Mutating a minibinder against a nuclear transport factor 2 family protein

The target, a nuclear transport factor 2 family protein from an unclassified Aeromicrobium: MTFSIRGEPLVSPVERRVPAIPYSDSQRRSGASDDALAECPPPDLLAVVEAKRMTNPRLEVLDRYMEGFRRSDHELVLSCLTDDVVWHVHGVRTTRGKEEFDTEIENADFEGSPELTVDRTFEVGDVFILTGTGVGHHKQAGRFAFVYSDLFTFRGDLIAEVESYVVPVG

The starting minibinder, 64 residues long: RLSIMGIIYLKDVLAKAGYDPDDIDIVIDIIEEYGLAENLDSEEVEELAKELLEEVKRERERRQ

Backbone model:
Amino acid sequence: MTFSIRGEPLVSPVERRVPAIPYSDSQRRSGASDDALAECPPPDLLAVVEAKRMTNPRLEVLDRYMEGFRRSDHELVLSCLTDDVVWHVHGVRTTRGKEEFDTEIENADFEGSPELTVDRTFEVGDVFILTGTGVGHHKQAGRFAFVYSDLFTFRGDLIAEVESYVVPVG
Amino acid sequence: RLSIMGIIYLKDVLAKAGYDPDDIDIVIDIIEEYGLAENLDSEEVEELAKELLEEVKRERERRQ
């Protein structure tokens, strides 16, 4: 399989790359424990295994970031960012710092918050790439649909850089 | 100051109307730099941008 320059998702964000599944070992008893491991695999067993995996804190930050935009929740969005965050919106402008970022969370020409869907998530080192679709409601023209690709560079568990590519599709 | 989505929308509408993308970028930069969108709604900004784009085309044709 050949990757494109931007990469393509092979799995959904729900199936994160996590450490090996913990086993019920410790100081359980040997006999009964072995028999329990040979259980029939019901559908909820996979859900239980995934719930025991380590949570990826950067994915949780991205979830909060996207939800903040969906709700126009400035404090929620800003809580995901470093103080010196840079946002490059290609073809539009670049903001530097949380104060400038804050001025761009809402869009005055549009009513309400955008409808945002995350279609794909990729992780390469400290960079996450989200692609998806959005629908805004322009106050005069009505429905405005777009696709997007956002690259998030993390420093620790906070977003230090965002690169946005937004393409109208209507 | 135009919003991010406002600019994306405006560029899309102007490109679909057939204007040169490079001219569109310049005209939007002028509108922003000189505050020409102050107290204008989105429809008025679009009309202003079209007027400026037509002037650019006329000047280019006149000089070439």
């Amino acid at each position: 399989m050949t990757f494109s320059i931007r990469g393509e998702p092979l799995v959904s964000p729900v199936e994160r790359r996590v450490p090996a599944i913990p086993y019920s070992d410790s100081q359980r008893r040997s006999g009964a424990s072995d028999d329990a491991l040979a259980e029939c695999p019901p559908p909820d067993l996979l859900a239980v295994v995934e719930a025991k995996r380590m949570t990826n804190p950067r994915l949780e930050v991205l979830d909060r970031y996207m939800e903040g935009f969906r709700r126009s929740d400035h404090e929620l969005v800003l809580s995901c960012l470093t103080d010196d965050v840079v946002w490059h919106v290609h073809g539009v402008r670049t903001t530097r710092g949380k104060e400038e970022f804050d001025t761009e969370i809402e869009n005055a020409d549009f009513e309400g918050s955008p409808e945002l869907t995350v279609d794909r998530t990729f992780e390469v080192g400290d960079v996450f790439i989200l692609t998806g679709t959005g629908v805004g409601h322009h106050k005069q023209a009505g429905r405005f649909a777009f696709v997007y690709s956002d690259l998030f560079t993390f420093r620790g568990d906070l977003i230090a850089e965002v690169e946005s590519y937004v393409v109208p599709v209507g | 100051r135009l919003s991010i989505m406002g600019i994306i929308y405006l560029k899309d509408v102007l490109a679909k109307a057939g204007y040169d993308p490079d001219d569109i970028d310049i005209v939007i930069d002028i509108i922003e730099e000189y505050g020409l969108a102050e107290n204008l709604d989105s429809e008025e900004v679009e009309e202003l941008a079209k007027e400026l784009l037509e002037e650019v085309k006329r000047e280019r044709e006149r000089r070439q």

The site combines hydrophobic strand residues (W87, V89, V92, F144, F146, V166, P168) with loops carrying N107, D109, F110, H138 and Q140. The binder lays helix 1 across it, with further contacts from its N-terminal loop and helices 2 and 3. Below, residues numbered 87 and up are the target's, and the rest are the binder's. Every verdict on binding here comes from computation, as does every structure, and nothing is measured.

Mutant 1. With K11->R and D41->H, the modelled interface deteriorates relative to the start. Arginine keeps lysine's hydrogen bond to the target's G91 backbone, while loop position 41 loses a glancing contact with Q140. Backbone hydrogen bonds to N107 and Q140 also disappear, and new contacts from I4 to R93 and E104 apparently do not compensate.

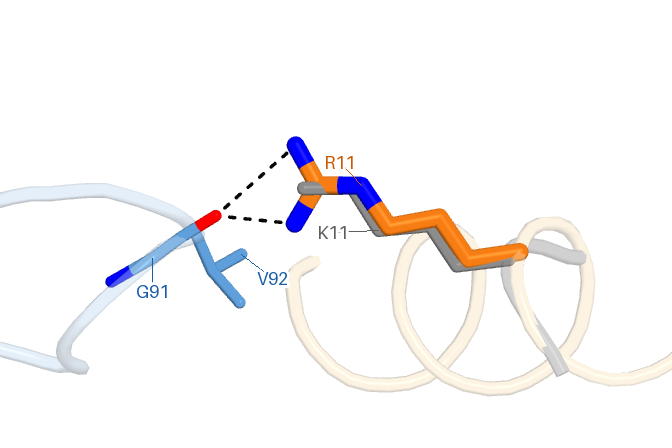
K11->R beside target G91 and V92, with the old side chain gray, the new one orange and target residues blue. In every panel, a dashed line is a polar contact in that particular model; the text counts only contacts that most of the models share.

Mutant 2. M5->Q plus I8->G makes the modelled interface deteriorate sharply, leaving no reliable placement for the binder. In helix 1, M5 normally rests against N107, F110, F144 and F146, and I8 against V92, F144, V166 and P168. A polar amide and a missing side chain probably cover this greasy surface poorly.

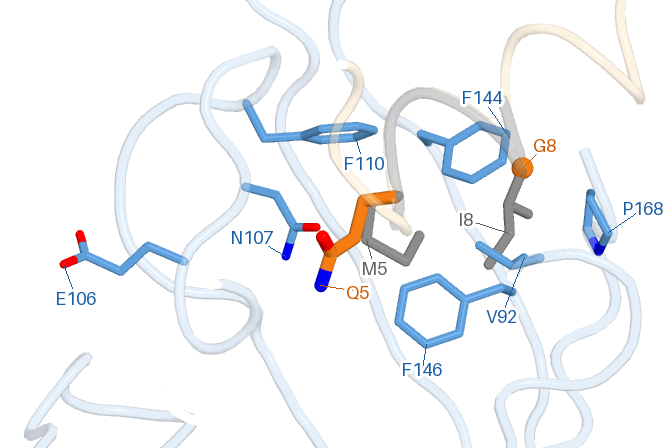
M5->Q and I8->G overlaid on the earlier pose, near target V92, F110, F144 and F146.

Mutant 3. I4->A and I8->T bring a large deterioration, and the model cannot settle on a binding mode. I4 ordinarily nestles among W87, V89, V92 and E104. Alanine has less reach, and threonine puts a hydroxyl into the nonpolar surroundings of position 8, so either could be responsible.

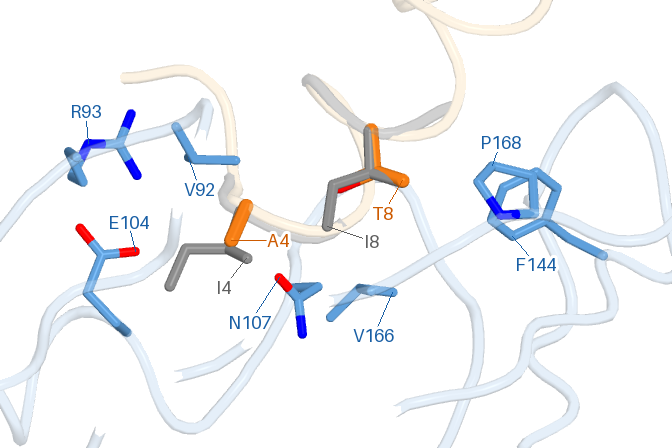
I4->A and I8->T on the earlier pose, with target V92, E104, F144 and V166.

Mutant 4. Combining I8->D with Y9->M is also far worse in the prediction. The new contacts are uncertain, but burying a carboxylate between valines and a phenylalanine should be costly. Methionine also removes the ring that Y9 sets against H138, A141 and F144.

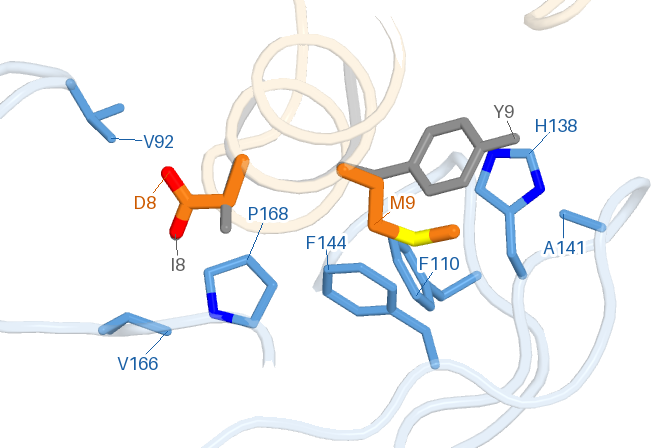
I8->D and Y9->M on the earlier pose, among target V92, H138, A141 and F144.

Mutant 5. After L2->A and G6->A, the modelled interface deteriorates badly and the binder's position becomes uncertain. The old contacts explain little: L2 bonds to R93 through its backbone, which alanine could also do, and G6 only grazes D109 and F110.

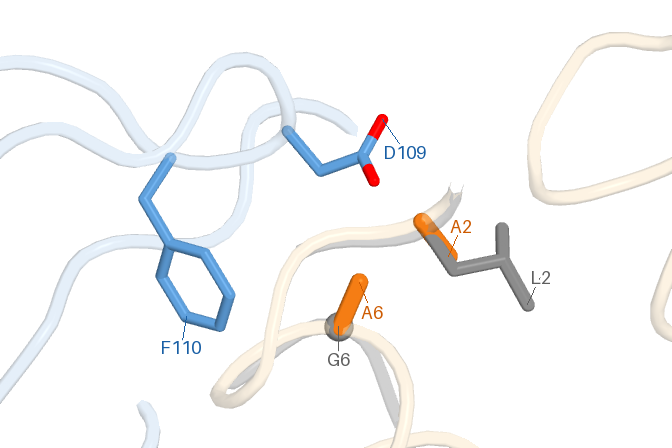
G6->A and L2->A, with target D109 and F110.

Mutant 6. K16->S with D41->Y gives a poorer modelled interface, with no dependable pose. Serine is probably too short to replace the hydrogen bond from K16 to the G170 backbone, though a bulky tyrosine near Q140 may contribute too.

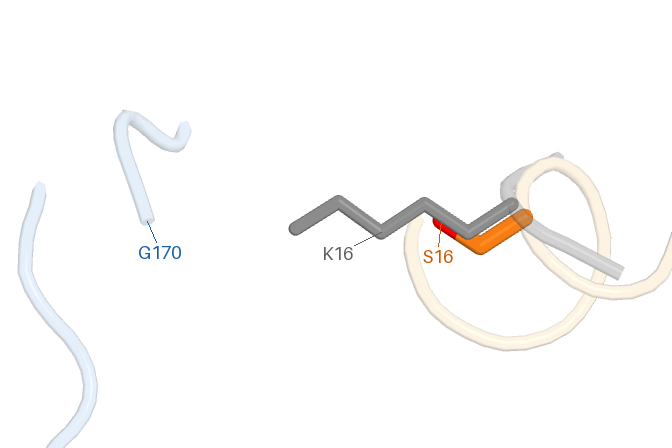
K16->S near target G170.

Mutant 7. R1->F, L2->I and I4->L together cause a steep predicted decline, and no trustworthy complex emerges. Phenylalanine cannot reproduce the salt bridge from R1 to E104, and leucine branches differently from isoleucine, so it may fit less well against W87, V89 and V92. The effects cannot be separated.

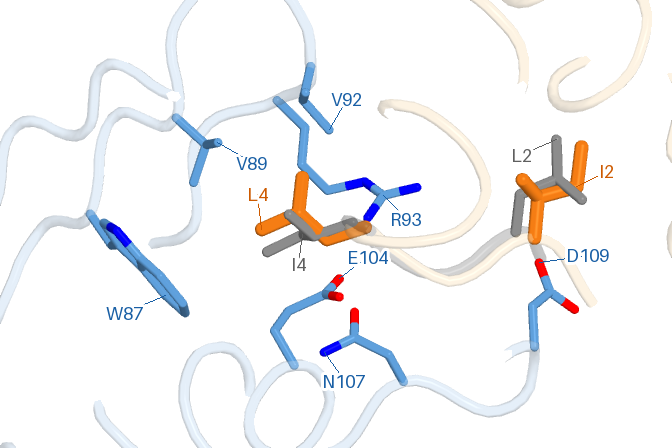
I4->L and L2->I on the earlier pose, with target W87, V89, V92 and R93.

Mutant 8. The modelled interface deteriorates with M5->W and E43->K, and the docking is unresolved. Tryptophan may be too large for the space methionine occupies among the target's phenylalanines. E43, in helix 3, has a backbone hydrogen bond with Q140, so the effect of its charge reversal is harder to read.

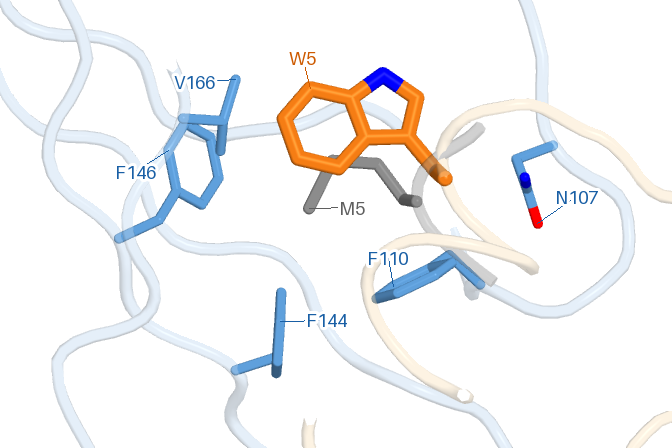
M5->W among target N107, F110, F144, F146 and V166.

Mutant 9. M5->N, Y9->Q and K11->H leave the prediction much worse, without a credible bound arrangement. Two side chains that cover the F144 region become polar amides, which likely sacrifices hydrophobic burial. Histidine may also fall short of the G91 backbone. The start is still the running best.

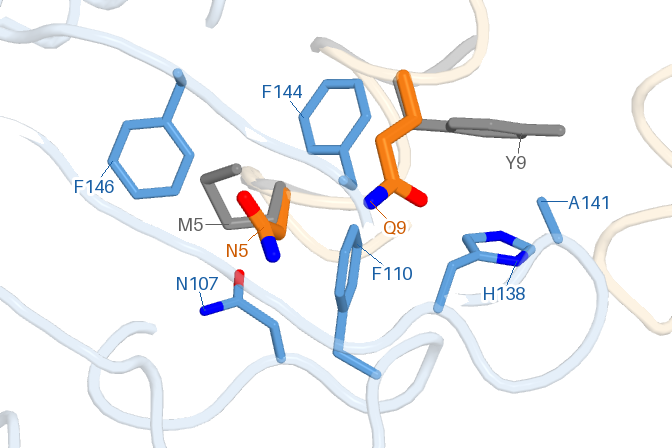
M5->N and Y9->Q on the earlier pose, with target F110, H138, F144 and F146.

Mutant 10. With G6->S and Y9->F, the modelled interface improves. Serine hydrogen-bonds to D109, which glycine only brushes, and phenylalanine keeps the ring contacts with H138, A141 and F144, so these do not need tyrosine's hydroxyl. The backbone hydrogen bond of I4 moves from N107 to E104, but that also happens in mutant 1. The serine bond is a plausible cause, though it is not isolated. Both mutations carry forward into the running best.

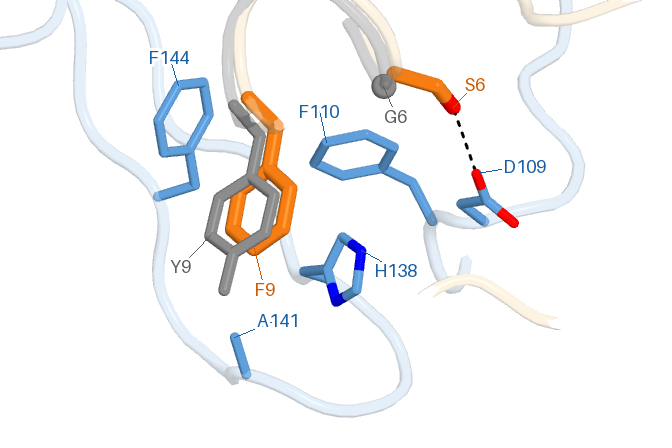
Y9->F and G6->S beside target D109, F110, H138, A141 and F144.

Mutant 11. On this new background, F9->M and E43->Q make the modelled interface deteriorate greatly. Methionine touches H138 and F144 and trades A141 for F110. Q43 retains the backbone bond with Q140 but stops packing against it, while S42 gains a hydrogen bond there. With so much contact preserved, a flexible chain may simply be a poor substitute for a flat ring.

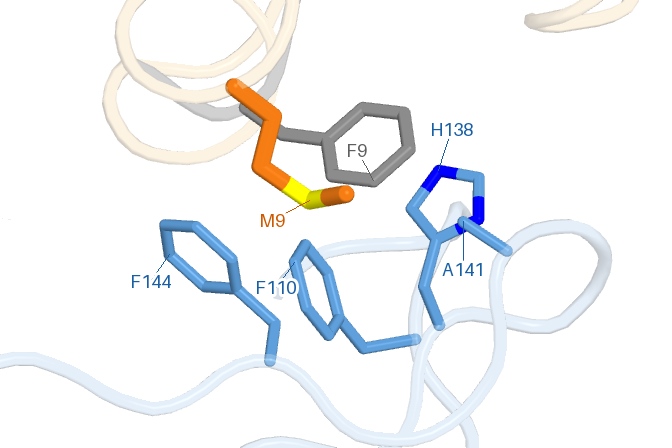
F9->M with target F110, H138, A141 and F144.

Mutant 12. M5->K alongside I8->M produces a severe deterioration, and the model no longer places the binder with confidence. Lysine would bring a charge into the cluster of F110, F144 and F146, the likelier problem. Methionine at 8 stays hydrophobic but loses the branched shape that meets V92 and V166.

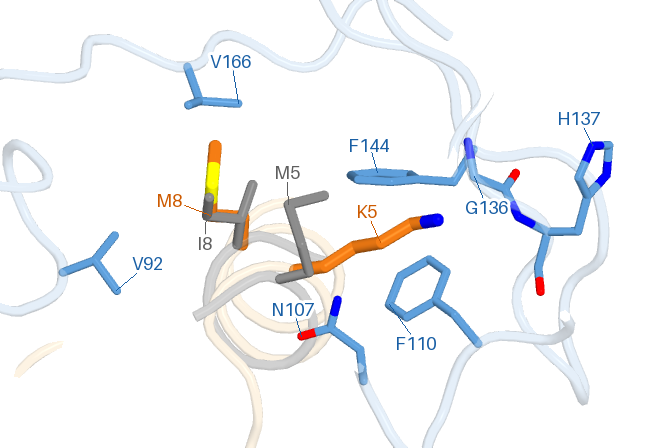
I8->M and M5->K on the earlier pose, near target V92, F110, F144 and V166.

Mutant 13. F9->W and S42->N fare far worse than the running best, yielding no clear pose. An indole may be too big for the spot beside H138, A141 and F144, and asparagine may upset the hydrogen bond that S42 now makes to H138.

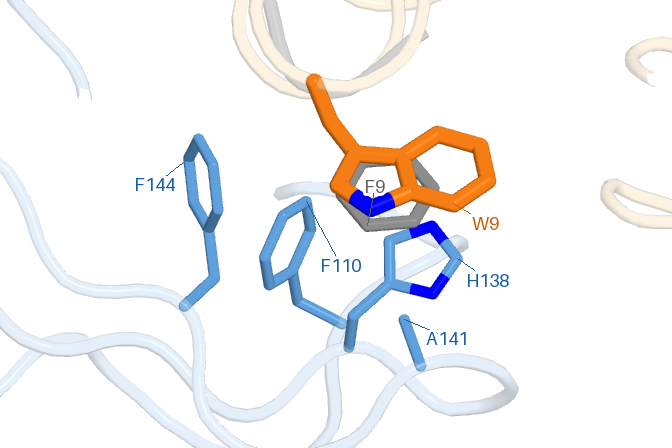
F9->W beside target F110, H138, A141 and F144.

Mutant 14. Under S6->D, K16->R and E43->Q, the modelled interface deteriorates heavily and its geometry is unreliable. Aspartate replaces a hydrogen-bond partner of D109 with a like charge, so repulsion is a reasonable guess. Contacts from position 16 to G170 and from 43 to Q140 could suffer too.

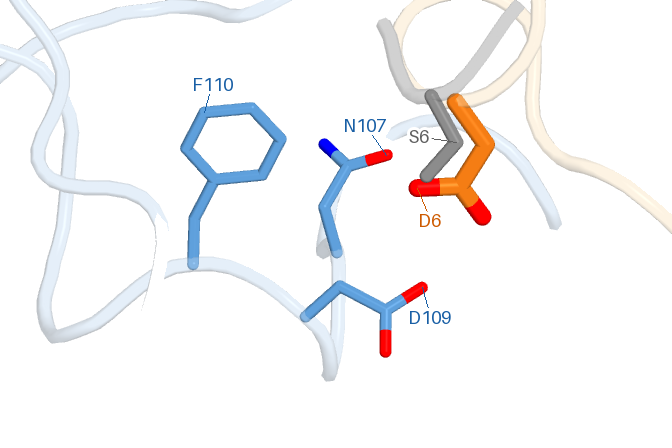
S6->D near target N107, D109 and F110.

Mutant 15. F9->L with K16->R is a large step down in the prediction. Leucine still reaches H138, A141 and F144, but arginine only skims G170 where lysine forms a hydrogen bond, and S42 loses its bond to H138. As in mutant 11, a nonaromatic residue at 9 accompanies the decline, although the second mutation again clouds the cause.

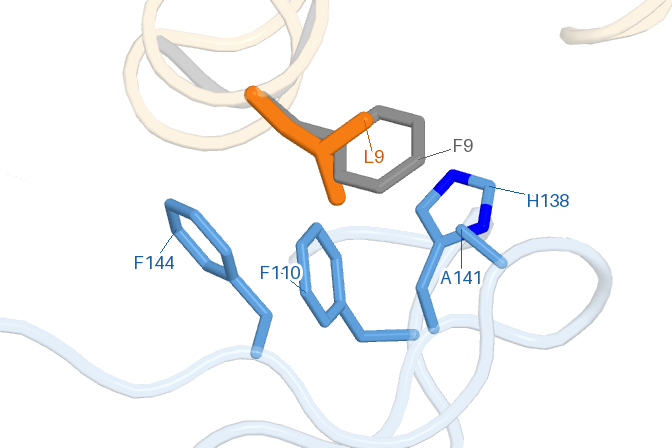
F9->L against target F110, H138, A141 and F144.

Mutant 16. V45->K and E46->I improve the modelled interface. Neither original helix 3 residue has a lasting contact with the target. Now K45 forms a salt bridge with D109 and I46 leans on Q140. S42 switches its hydrogen bond from H138 to D109, R1 gains one to T103, and E43 loses its backbone bond with Q140. Pairing the target's acid with a positive charge while widening the footprint probably explains the gain. Both mutations are kept.

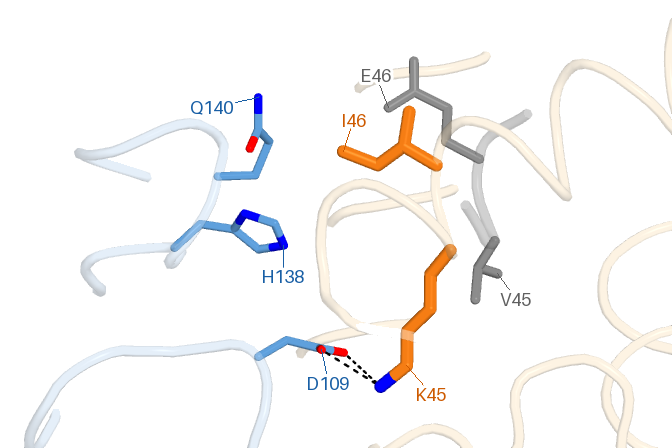
V45->K and E46->I with target D109, H138 and Q140.

Mutant 17. R1->S and M5->F leave the modelled interface about level. Serine gives up the contacts with R93, T103 and E104. Phenylalanine keeps F146 and reaches V166 but leaves N107, F110 and F144, while S6 replaces S3 as a hydrogen-bond partner of N107. Either both mutations are tolerated or their effects cancel, and the running best stays as it is.

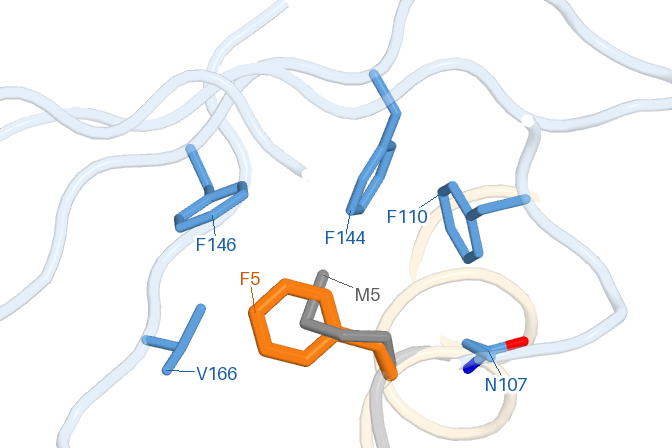
M5->F among target N107, F110, F144, F146 and V166.

Mutant 18. With A17->E, L53->G and R58->E, the modelled interface improves greatly, and all three are kept. Position 17 lies in helix 1 and the others in helix 3, and none holds a steady target contact before or after. Elsewhere, F9 gains packing against F110 and R1 loses its bond to T103, which hardly explains so large a gain. A shift in helix packing or the more negative charge could matter, but that is speculation.

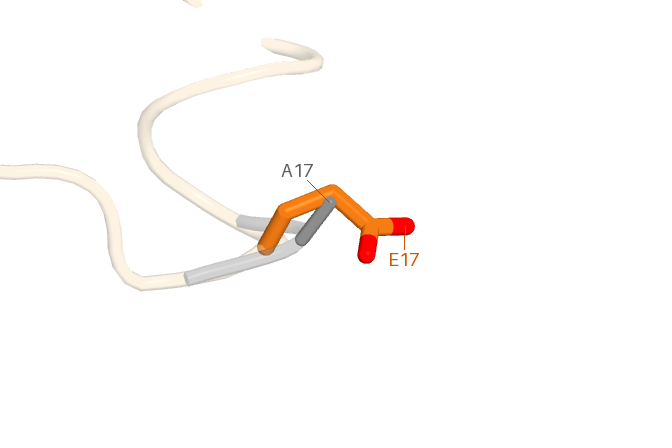
A17->E, with no target residue close enough to draw.

The overall best is mutant 18, which carries G6->S, Y9->F, A17->E, V45->K, E46->I, L53->G and R58->E. Its interface is confidently modelled and predicted to be far better than that of the start.

Its sequence: RLSIMSIIFLKDVLAKEGYDPDDIDIVIDIIEEYGLAENLDSEEKIELAKELGEEVKEERERRQ

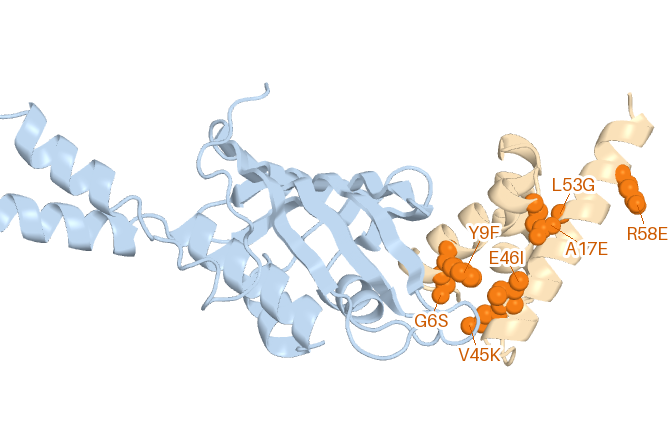
The whole final complex, with the target pale blue, the binder pale orange and side chains that differ from the start as orange spheres.

For this target, the predictions favor a hydrophobic face on helix 1: isoleucine at 4 against W87, V89 and V92, isoleucine at 8 against V92, F144, V166 and P168, methionine or possibly phenylalanine at 5, and a six-membered aromatic ring at 9 beside H138 and F144. Around that core, they favor partners for the target's D109 (serines at 6 and 42, lysine at 45), isoleucine at 46 against Q140, and lysines at 11 and 16 reaching the target's backbone.

They disfavor polar, charged or shortened side chains in the core, tryptophan at 5 or 9, aliphatic replacements at 9 and an acid next to D109. Since every mutant combines mutations, these single-position preferences are inferences. Positions away from the interface also deserve attention, because changing them can shift the prediction substantially.